The target is an anti-sigma factor antagonist from an unclassified Streptomyces.

Target sequence: MPFSQLTVHRHDRRNRALITLAGEIDLESAPLVRGSLERCLRDGIRTIDVDLTRVTFCDCSGLNAFLHAAQQTTMAGGTLRLHHPPTTLAQILDLTGCQFLLLGLPFGHVPPPVGDTPAAPRPAPPHRSVPLAPVLSGNVR

Starting minibinder: SEAEVMSIAIRLQRLQDYMFDNGFTQEKLDEYDELKKQLFEIVKDDPELREIAEEELREIKRRFRRRLRERAAQ

A model of the two together, with the target as the first chain:
Amino acid sequence: MPFSQLTVHRHDRRNRALITLAGEIDLESAPLVRGSLERCLRDGIRTIDVDLTRVTFCDCSGLNAFLHAAQQTTMAGGTLRLHHPPTTLAQILDLTGCQFLLLGLPFGHVPPPVGDTPAAPRPAPPHRSVPLAPVLSGNVR
Amino acid sequence: SEAEVMSIAIRLQRLQDYMFDNGFTQEKLDEYDELKKQLFEIVKDDPELREIAEEELREIKRRFRRRLRERAAQ
């Protein structure tokens, strides 16, 4: 084969799927990745984890496949998280601000501040309600 | 033809450079994917052209890695 090879394994547990990829993700293989992730959503899967431990390369086509899948997953109310990205993918995710893919956050979510692990978000801050006695720091609890 | 393969390879490299210089957007990523798809269609039944394309894509891959390293060093 003149282009890259990629293998895809899917393992389902309830409404969760683990997708294990091995090889290179480029134009020839990126449609396979995108199709596999979209199929998970069609099958009712709500939580998708992608294990990239054995992926050795991922280019612009691979990034785009994950972005499209993340958009569709967010629209469906699910989660998509990438694990153990190859150096090329990790670098382009950082460059583009797409680290939300590594954290399983909704499409377009701003990553948490730098740290060892993202702290769990504090319990949802009290929704701002129309305050009866406003404080100059804006709307308080 | 070989000329078509080389033309697409140059366009892929220029588009990749453009995205590093100006930002990665889904619109440009989709354009990149379309160019690669065109390349694949041209070479799918021609082993000699496929070999040429594979060589060009390896060069584009090396350049992708280099551009990432350069950005990381900044």
């Amino acid at each position: 084969m003149p282009f890259s090879q990629l293998t895809v394994h899917r393992h389902d547990r309830r409404n969760r799927a683990l997708i294990t990829l091995a090889g290179e993700i480029d134009l020839e293989s990126a449609p396979l990745v995108r199709g596999s992730l979209e199929r998970c959503l069609r099958d009712g899967i709500r939580t998708i984890d992608v294990d990239l431990t054995r992926v050795t390369f991922c280019d612009c086509s691979g990034l785009n496949a994950f972005l499209h899948a993340a958009q569709q997953t967010t629209m469906a109310g699910g989660t998509l998280r990438l694990h153990h990205p190859p150096t090329t993918l990790a670098q382009i995710l950082d460059l583009t601000g797409c680290q939300f893919l590594l954290l399983g956050l909704p499409f377009g979510h701003v990553p948490p501040p730098v740290g060892d692990t993202p702290a769990a978000p504090r319990p949802a801050p009290p929704h701002r309600s129309v305050p009866l006695a406003p404080v100059l720091s804006g709307n308080v609890r | 033809s070989e000329a078509e393969v080389m033309s697409i390879a140059i366009r892929l490299q220029r588009l990749q450079d453009y995205m590093f210089d100006n930002g990665f957007t889904q619109e440009k990523l989709d354009e990149y994917d379309e160019l690669k798809k065109q390349l694949f269609e041209i070479v799918k039944d021609d082993p000699e052209l496929r070999e040429i394309a594979e060589e060009e894509l390896r060069e584009i891959k090396r350049r992708f890695r280099r551009r990432l390293r350069e950005r990381a060093a900044q």

The structures and binding outcomes described here are all predictions, with no experimental measurement behind them.

The first variant, D33S/K36I, scores below the starting design, which remains the parent. Both positions lie on binder helix 2: D33 hydrogen-bonds to target S61 and N64, while K36 rests against target L27 and forms a salt bridge with target D59. Serine may be too short for those hydrogen bonds, and isoleucine cannot pair with a charge, but the variant has no reliable placement and neither replacement can be blamed alone.

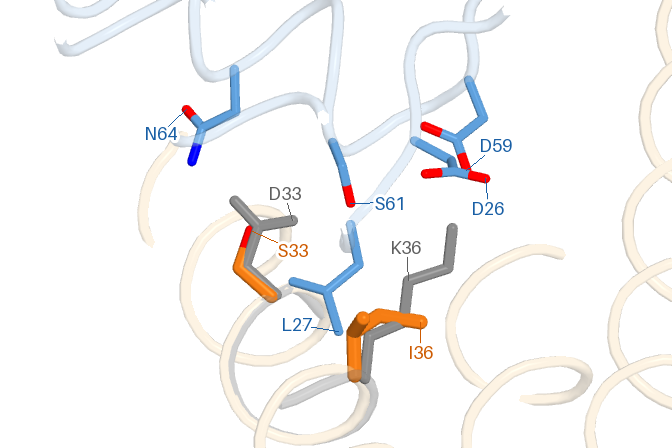
D33S/K36I on the parent's pose, with old side chains in gray, new ones in orange, and target D26, L27, D59, S61 and N64 in blue. Here and below, any dashes link polar atoms that lie close in one sampled model; some don't hold up in repeat predictions, and the text doesn't count them.

With R50K, on helix 3, predicted affinity decreases. The parent's arginine lies against target F3, whereas the lysine variant cannot be positioned with confidence. Since the charge is conserved, the flat guanidinium group may be what suits the aromatic ring.

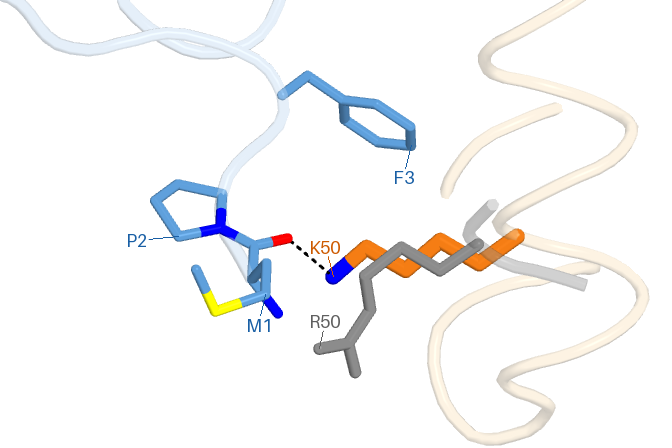
R50K beside target M1, P2 and F3.

R65E is expected to reduce affinity sharply. R65, further along helix 3, leans on target F57, and with glutamate there the binding mode becomes uncertain. A shorter, negative side chain is plausibly a poor partner for the ring's electron-rich face.

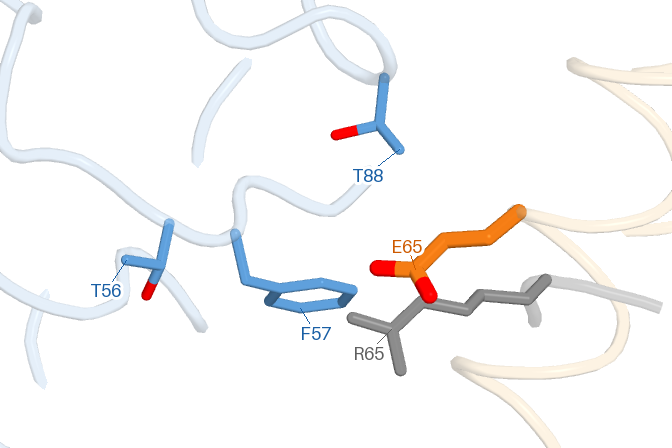
R65E with target T56, F57 and T88.

F40H leaves predicted binding essentially unchanged and is not kept. On helix 2, the phenylalanine's packing against target F3 and E28 gives way to a histidine hydrogen bond with that same glutamate, apparently an even trade.

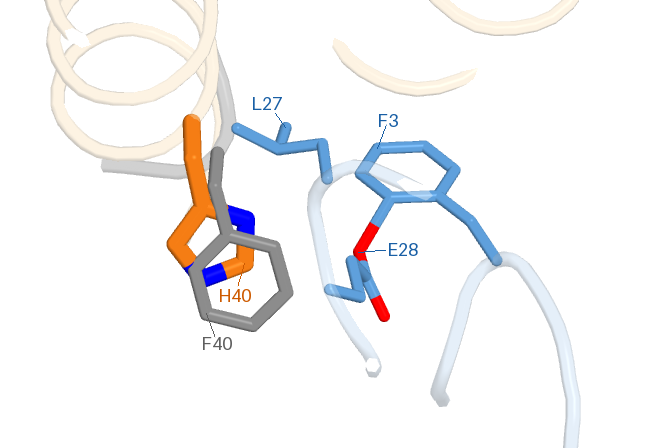
F40H near target F3, L27 and E28.

For F24L, the predicted effect is strongly negative. F24 reaches from the loop between binder helices 1 and 2 into a largely nonpolar patch formed by target C60, I92, L95 and T96. No dependable complex emerges with leucine, suggesting that the patch needs the ring's size and shape as well as its hydrophobicity.

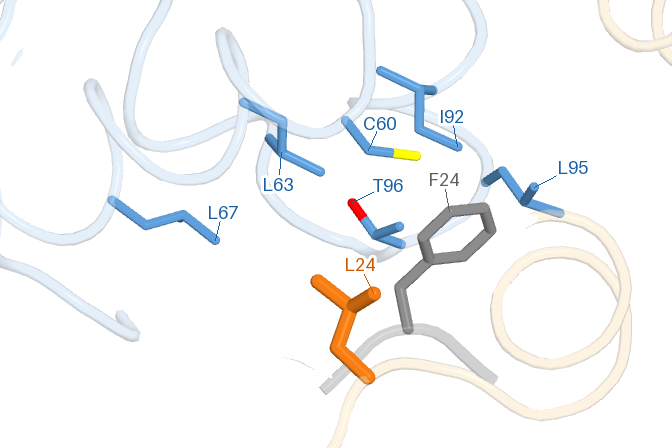
F24L on the parent's pose, among target C60, L63, L67, I92, L95 and T96.

L29F/D33Y reduces predicted binding. In the parent's helix 2, L29 fits against target C60, L63 and N64, one turn from D33 and its hydrogen bonds to target S61 and N64. Two aromatic rings could crowd this region, although their contacts are unresolved and their effects cannot be separated.

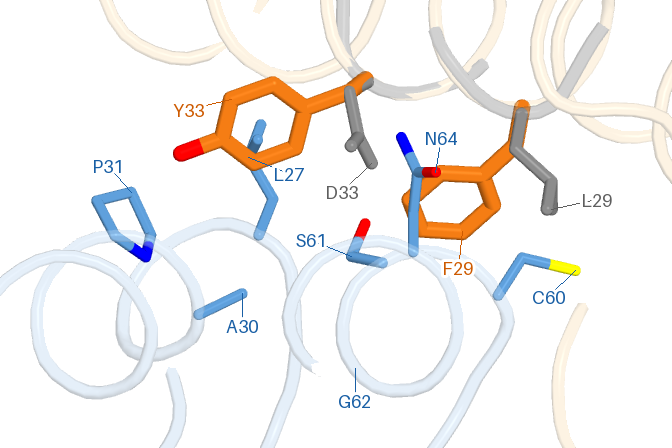
L29F/D33Y overlaid on the parent's pose, near target L27, C60, S61 and N64.

R71N scores about level with the parent, which is retained. R71, near the end of helix 3, lies against target L95, while asparagine only grazes it. Elsewhere, binder L29 gains a backbone hydrogen bond to target N64, binder L57 meets target L27, and binder K36 loses its salt bridge to target D59. These changes may offset one another.

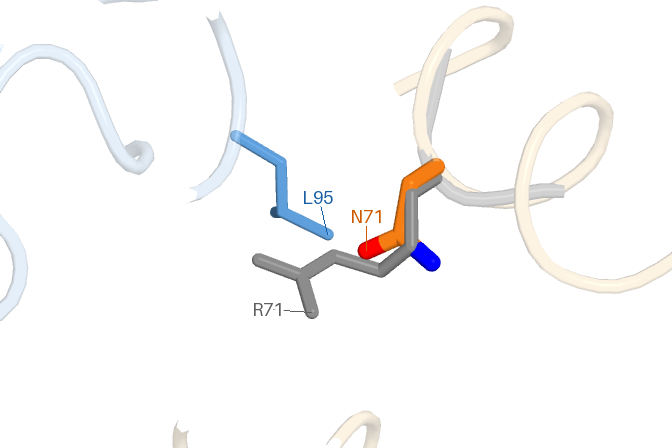
R71N and target L95, with the parent laid onto the variant's pose.

Predicted affinity decreases steeply with D30Q. From helix 2, D30 hydrogen-bonds to target N64 and H68. Glutamine can also make hydrogen bonds, yet the variant finds no well-defined docking, so the aspartate's charge or shorter reach probably matters.

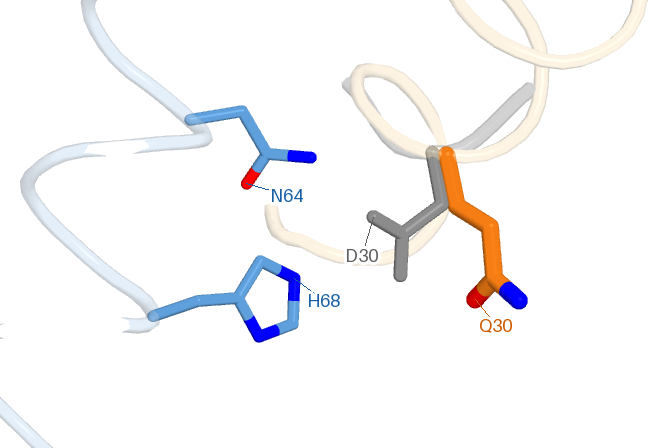
D30Q on the parent's pose, beside target N64 and H68.

L68F scores below the parent. This helix 3 leucine nestles against target T88, Q91 and I92. A larger, rigid ring may fit poorly against that helical surface, though the variant's geometry is too uncertain to show it.

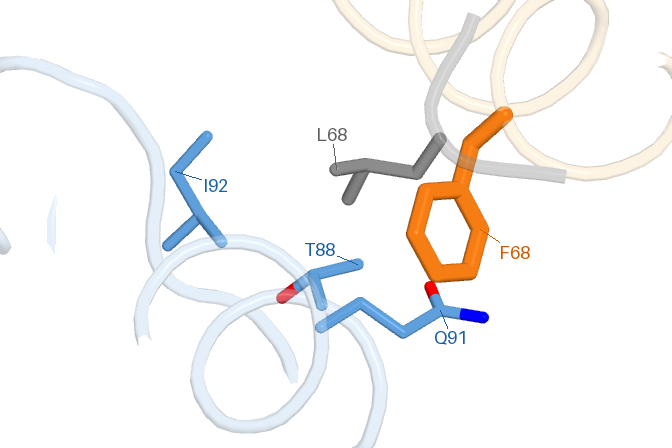
L68F on the parent's pose, with target T88, Q91 and I92.

With E54R, predicted affinity increases, and the variant becomes the parent. The glutamate on helix 3 only skims target M1, P2 and F3, whereas arginine packs against the F3 ring, joining binder R50. A cation-aromatic attraction is a reasonable explanation.

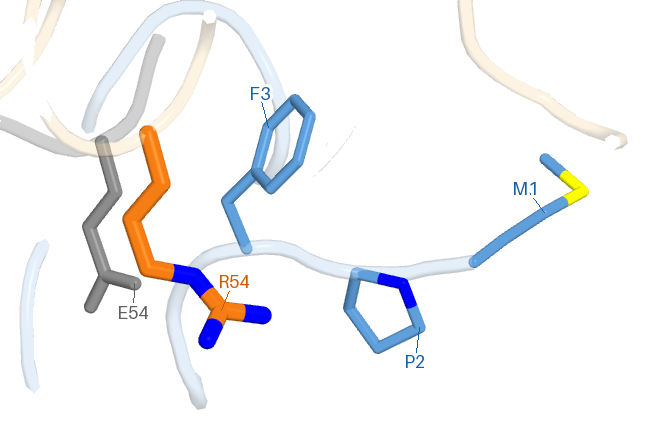
E54R next to target M1, P2 and F3.

R66E/A72M improves predicted binding, and both helix 3 replacements are carried forward. Position 66 makes no persistent target contact with either side chain. At position 72, alanine hardly reaches target Q91, while methionine lies across target Q91 and L95. The added packing could explain the gain, but neither replacement is tested alone, and the charge reversal may contribute.

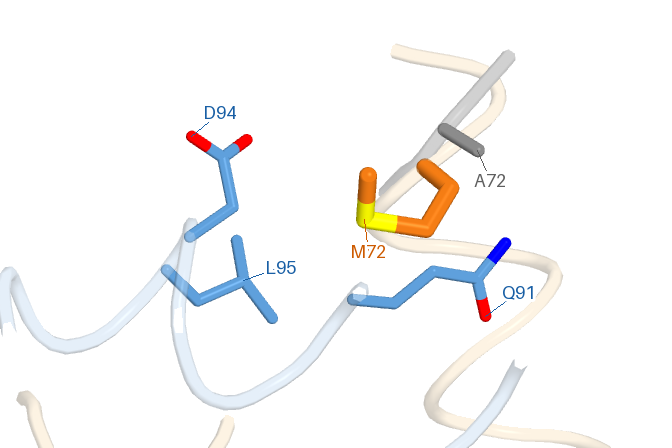
A72M with target Q91, D94 and L95.

L57M scores far below this new parent. The helix 3 leucine contacts target F3, but methionine meets target E28 instead. The binder also shifts, and its L68 loses contact with target Q91. Leucine's branched shape may help seat the helix in a way that a flexible, linear side chain does not.

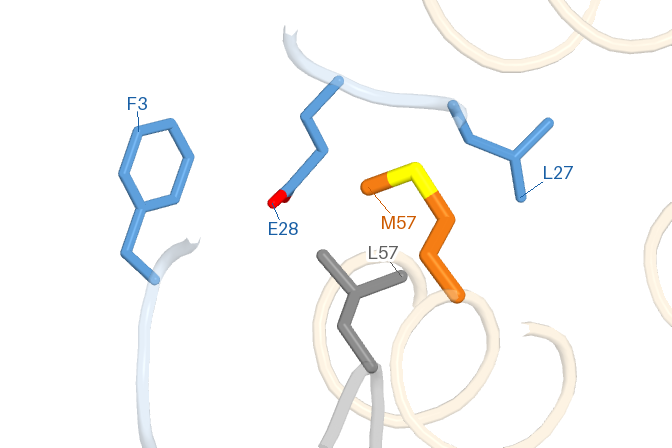
L57M near target F3, L27 and E28.

L68F, now tried in the parent carrying E54R/R66E/A72M, has a strongly negative predicted effect. Here leucine touches target T88 and Q91, and phenylalanine again leaves the complex poorly defined. A loss in both backgrounds suggests that the ring itself is unsuited to the site.

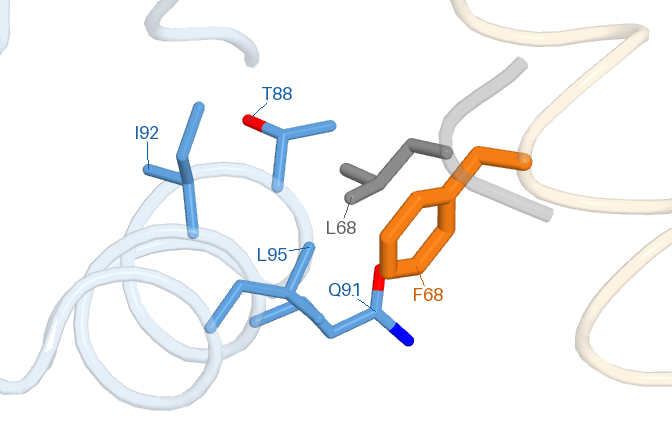
L68F on the updated parent's pose, with target T88, Q91, I92 and L95.

Q26I is expected to reduce affinity greatly. At the start of helix 2, Q26 rests on target H68 and hydrogen-bonds to target Q71. Isoleucine contacts target F107 instead, and binder D33 loses its hydrogen bonds to target S61 and N64. Removing one polar anchor seems to loosen the network two turns along the helix.

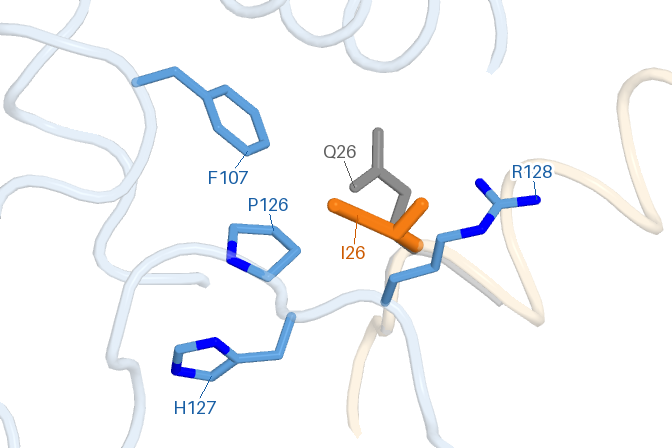
Q26I with target F107, P126, H127 and R128, the parent laid onto the variant's pose.

Predicted binding is much reduced by R71F. The arginine contacts target L95, a seemingly suitable neighbor for phenylalanine, yet no trustworthy arrangement results. Because asparagine is tolerated here in the starting design, the trouble may lie in adding a bulky nonpolar ring more than in losing arginine. The contacts do not settle this.

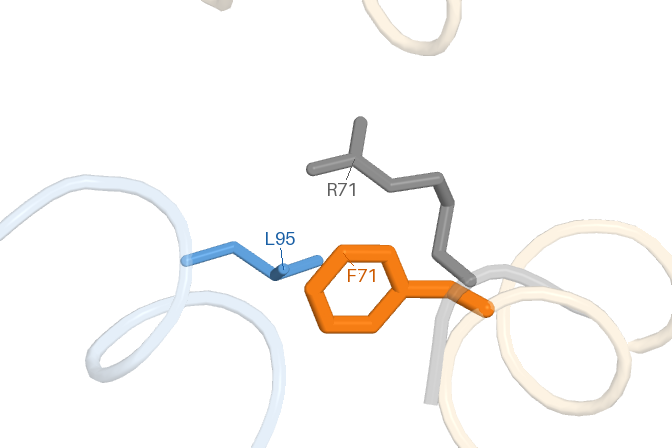
R71F overlaid on the parent's pose, beside target L95.

L29F/L68A scores far below the parent. It replaces two packed leucines, L29 against target C60, L63 and N64, and L68 against target T88 and Q91, and leaves the binder's position in doubt. Overfilling the first site, underfilling the second, or both could be responsible.

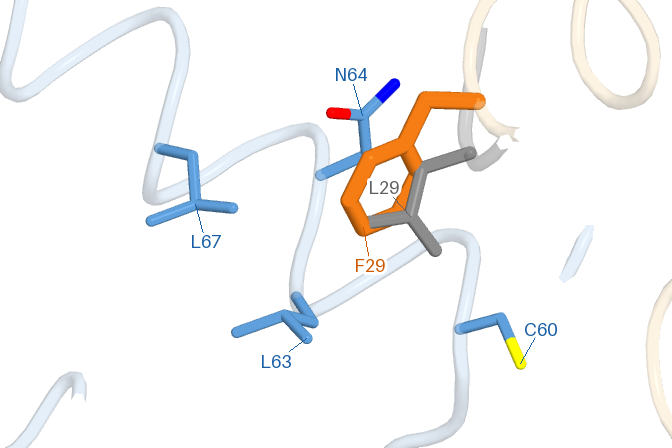
L29F on the parent's pose, among target C60, L63, N64 and L67.

K36G greatly increases predicted affinity and gives the next parent. The helix 2 lysine lies against target L27, by now without its original salt bridge, and glycine scarcely touches that leucine. L12 on binder helix 1 picks up the contact, while binder L29 loses target L63 and binder F64 loses target C60. Glycine usually costs helix stability, but removing the side chain may let target L27 settle closer into the binder. The bulky isoleucine in D33S/K36I would not have offered that room.

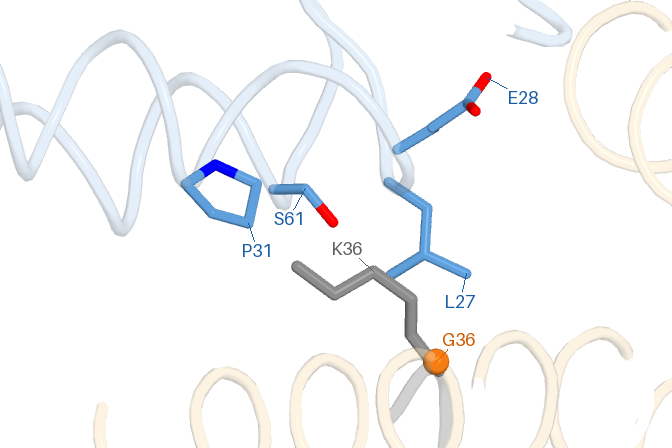
K36G with target L27, E28, P31 and S61.

The predicted effect of E27H is roughly neutral, so the parent stays. Neither side chain at this helix 2 position engages the target consistently. Binder Q26 loses a hydrogen bond to target N64 and binder A53 loses contact with target F3, at no evident cost.

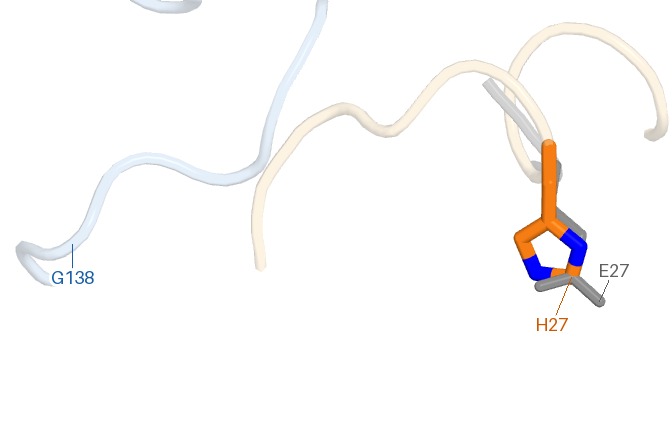
E27H and target G138.

With F40Y, predicted binding is about the same, and the replacement is not adopted. Phenylalanine contacts target F3, L27 and E28, whereas tyrosine meets target M1. Binder A53 and L57 both leave target F3, with L57 moving to target E28. Together with F40H, this suggests that the site can rearrange around different aromatic rings.

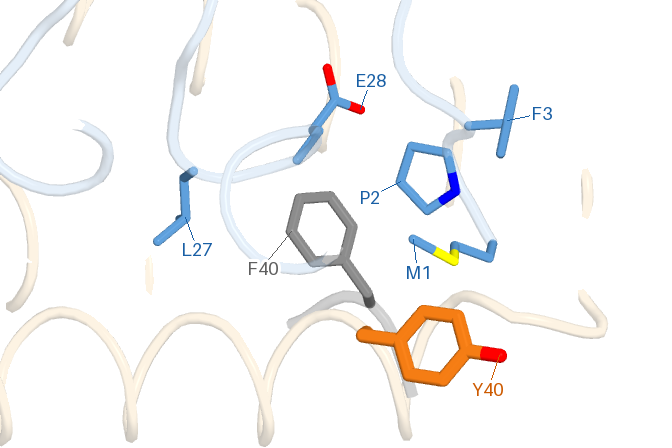
F40Y among target M1, P2, F3, L27 and E28.

The best design overall carries K36G/E54R/R66E/A72M. It scores far above the starting design, and its interface is predicted with confidence.

Final sequence: SEAEVMSIAIRLQRLQDYMFDNGFTQEKLDEYDELGKQLFEIVKDDPELREIAREELREIKRRFRERLRERMAQ

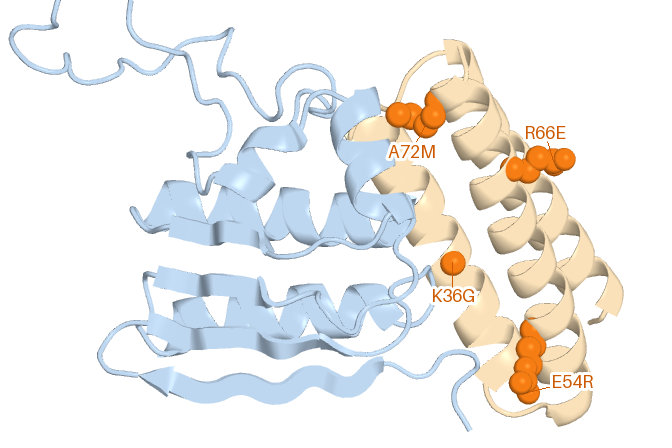
The whole final complex, with the target in pale blue, the binder in pale orange and the side chains that differ from the start as orange spheres.

The predictions favor a binder that meets the target's S61, N64, H68 and Q71 with a row of polar side chains: glutamine at binder position 26 and aspartates at 30 and 33. The evidence is direct for Q26 and D30, while D33 is only changed alongside other residues. Next to this row they favor closely fitted nonpolar residues, with binder F24 against target C60, I92 and T96, binder L68 against target T88, Q91 and I92, and probably leucine at 29. Binder M72 extends this surface, though its benefit is seen only together with R66E.

The target's loop phenylalanines appear to suit arginine partners: binder R50 and R54, supported by L57, around target F3, and binder R65 on target F57. Binder K61, which pairs with target E24 and D26, and binder F64, which also contacts target F57, complete that region but are untested. Near target L27, the predictions favor making room, with glycine at binder position 36.

Binder positions 27 and 40 tolerate the replacements tried, and position 71 accepts asparagine. The changes to avoid, on these predictions, are disrupting the polar row, shrinking F24, putting phenylalanine at 68 or 71, and reversing the charge at 65. Even conservative replacements such as R50K and L57M are expected to reduce affinity, so side-chain shape seems to matter here as well as chemical class.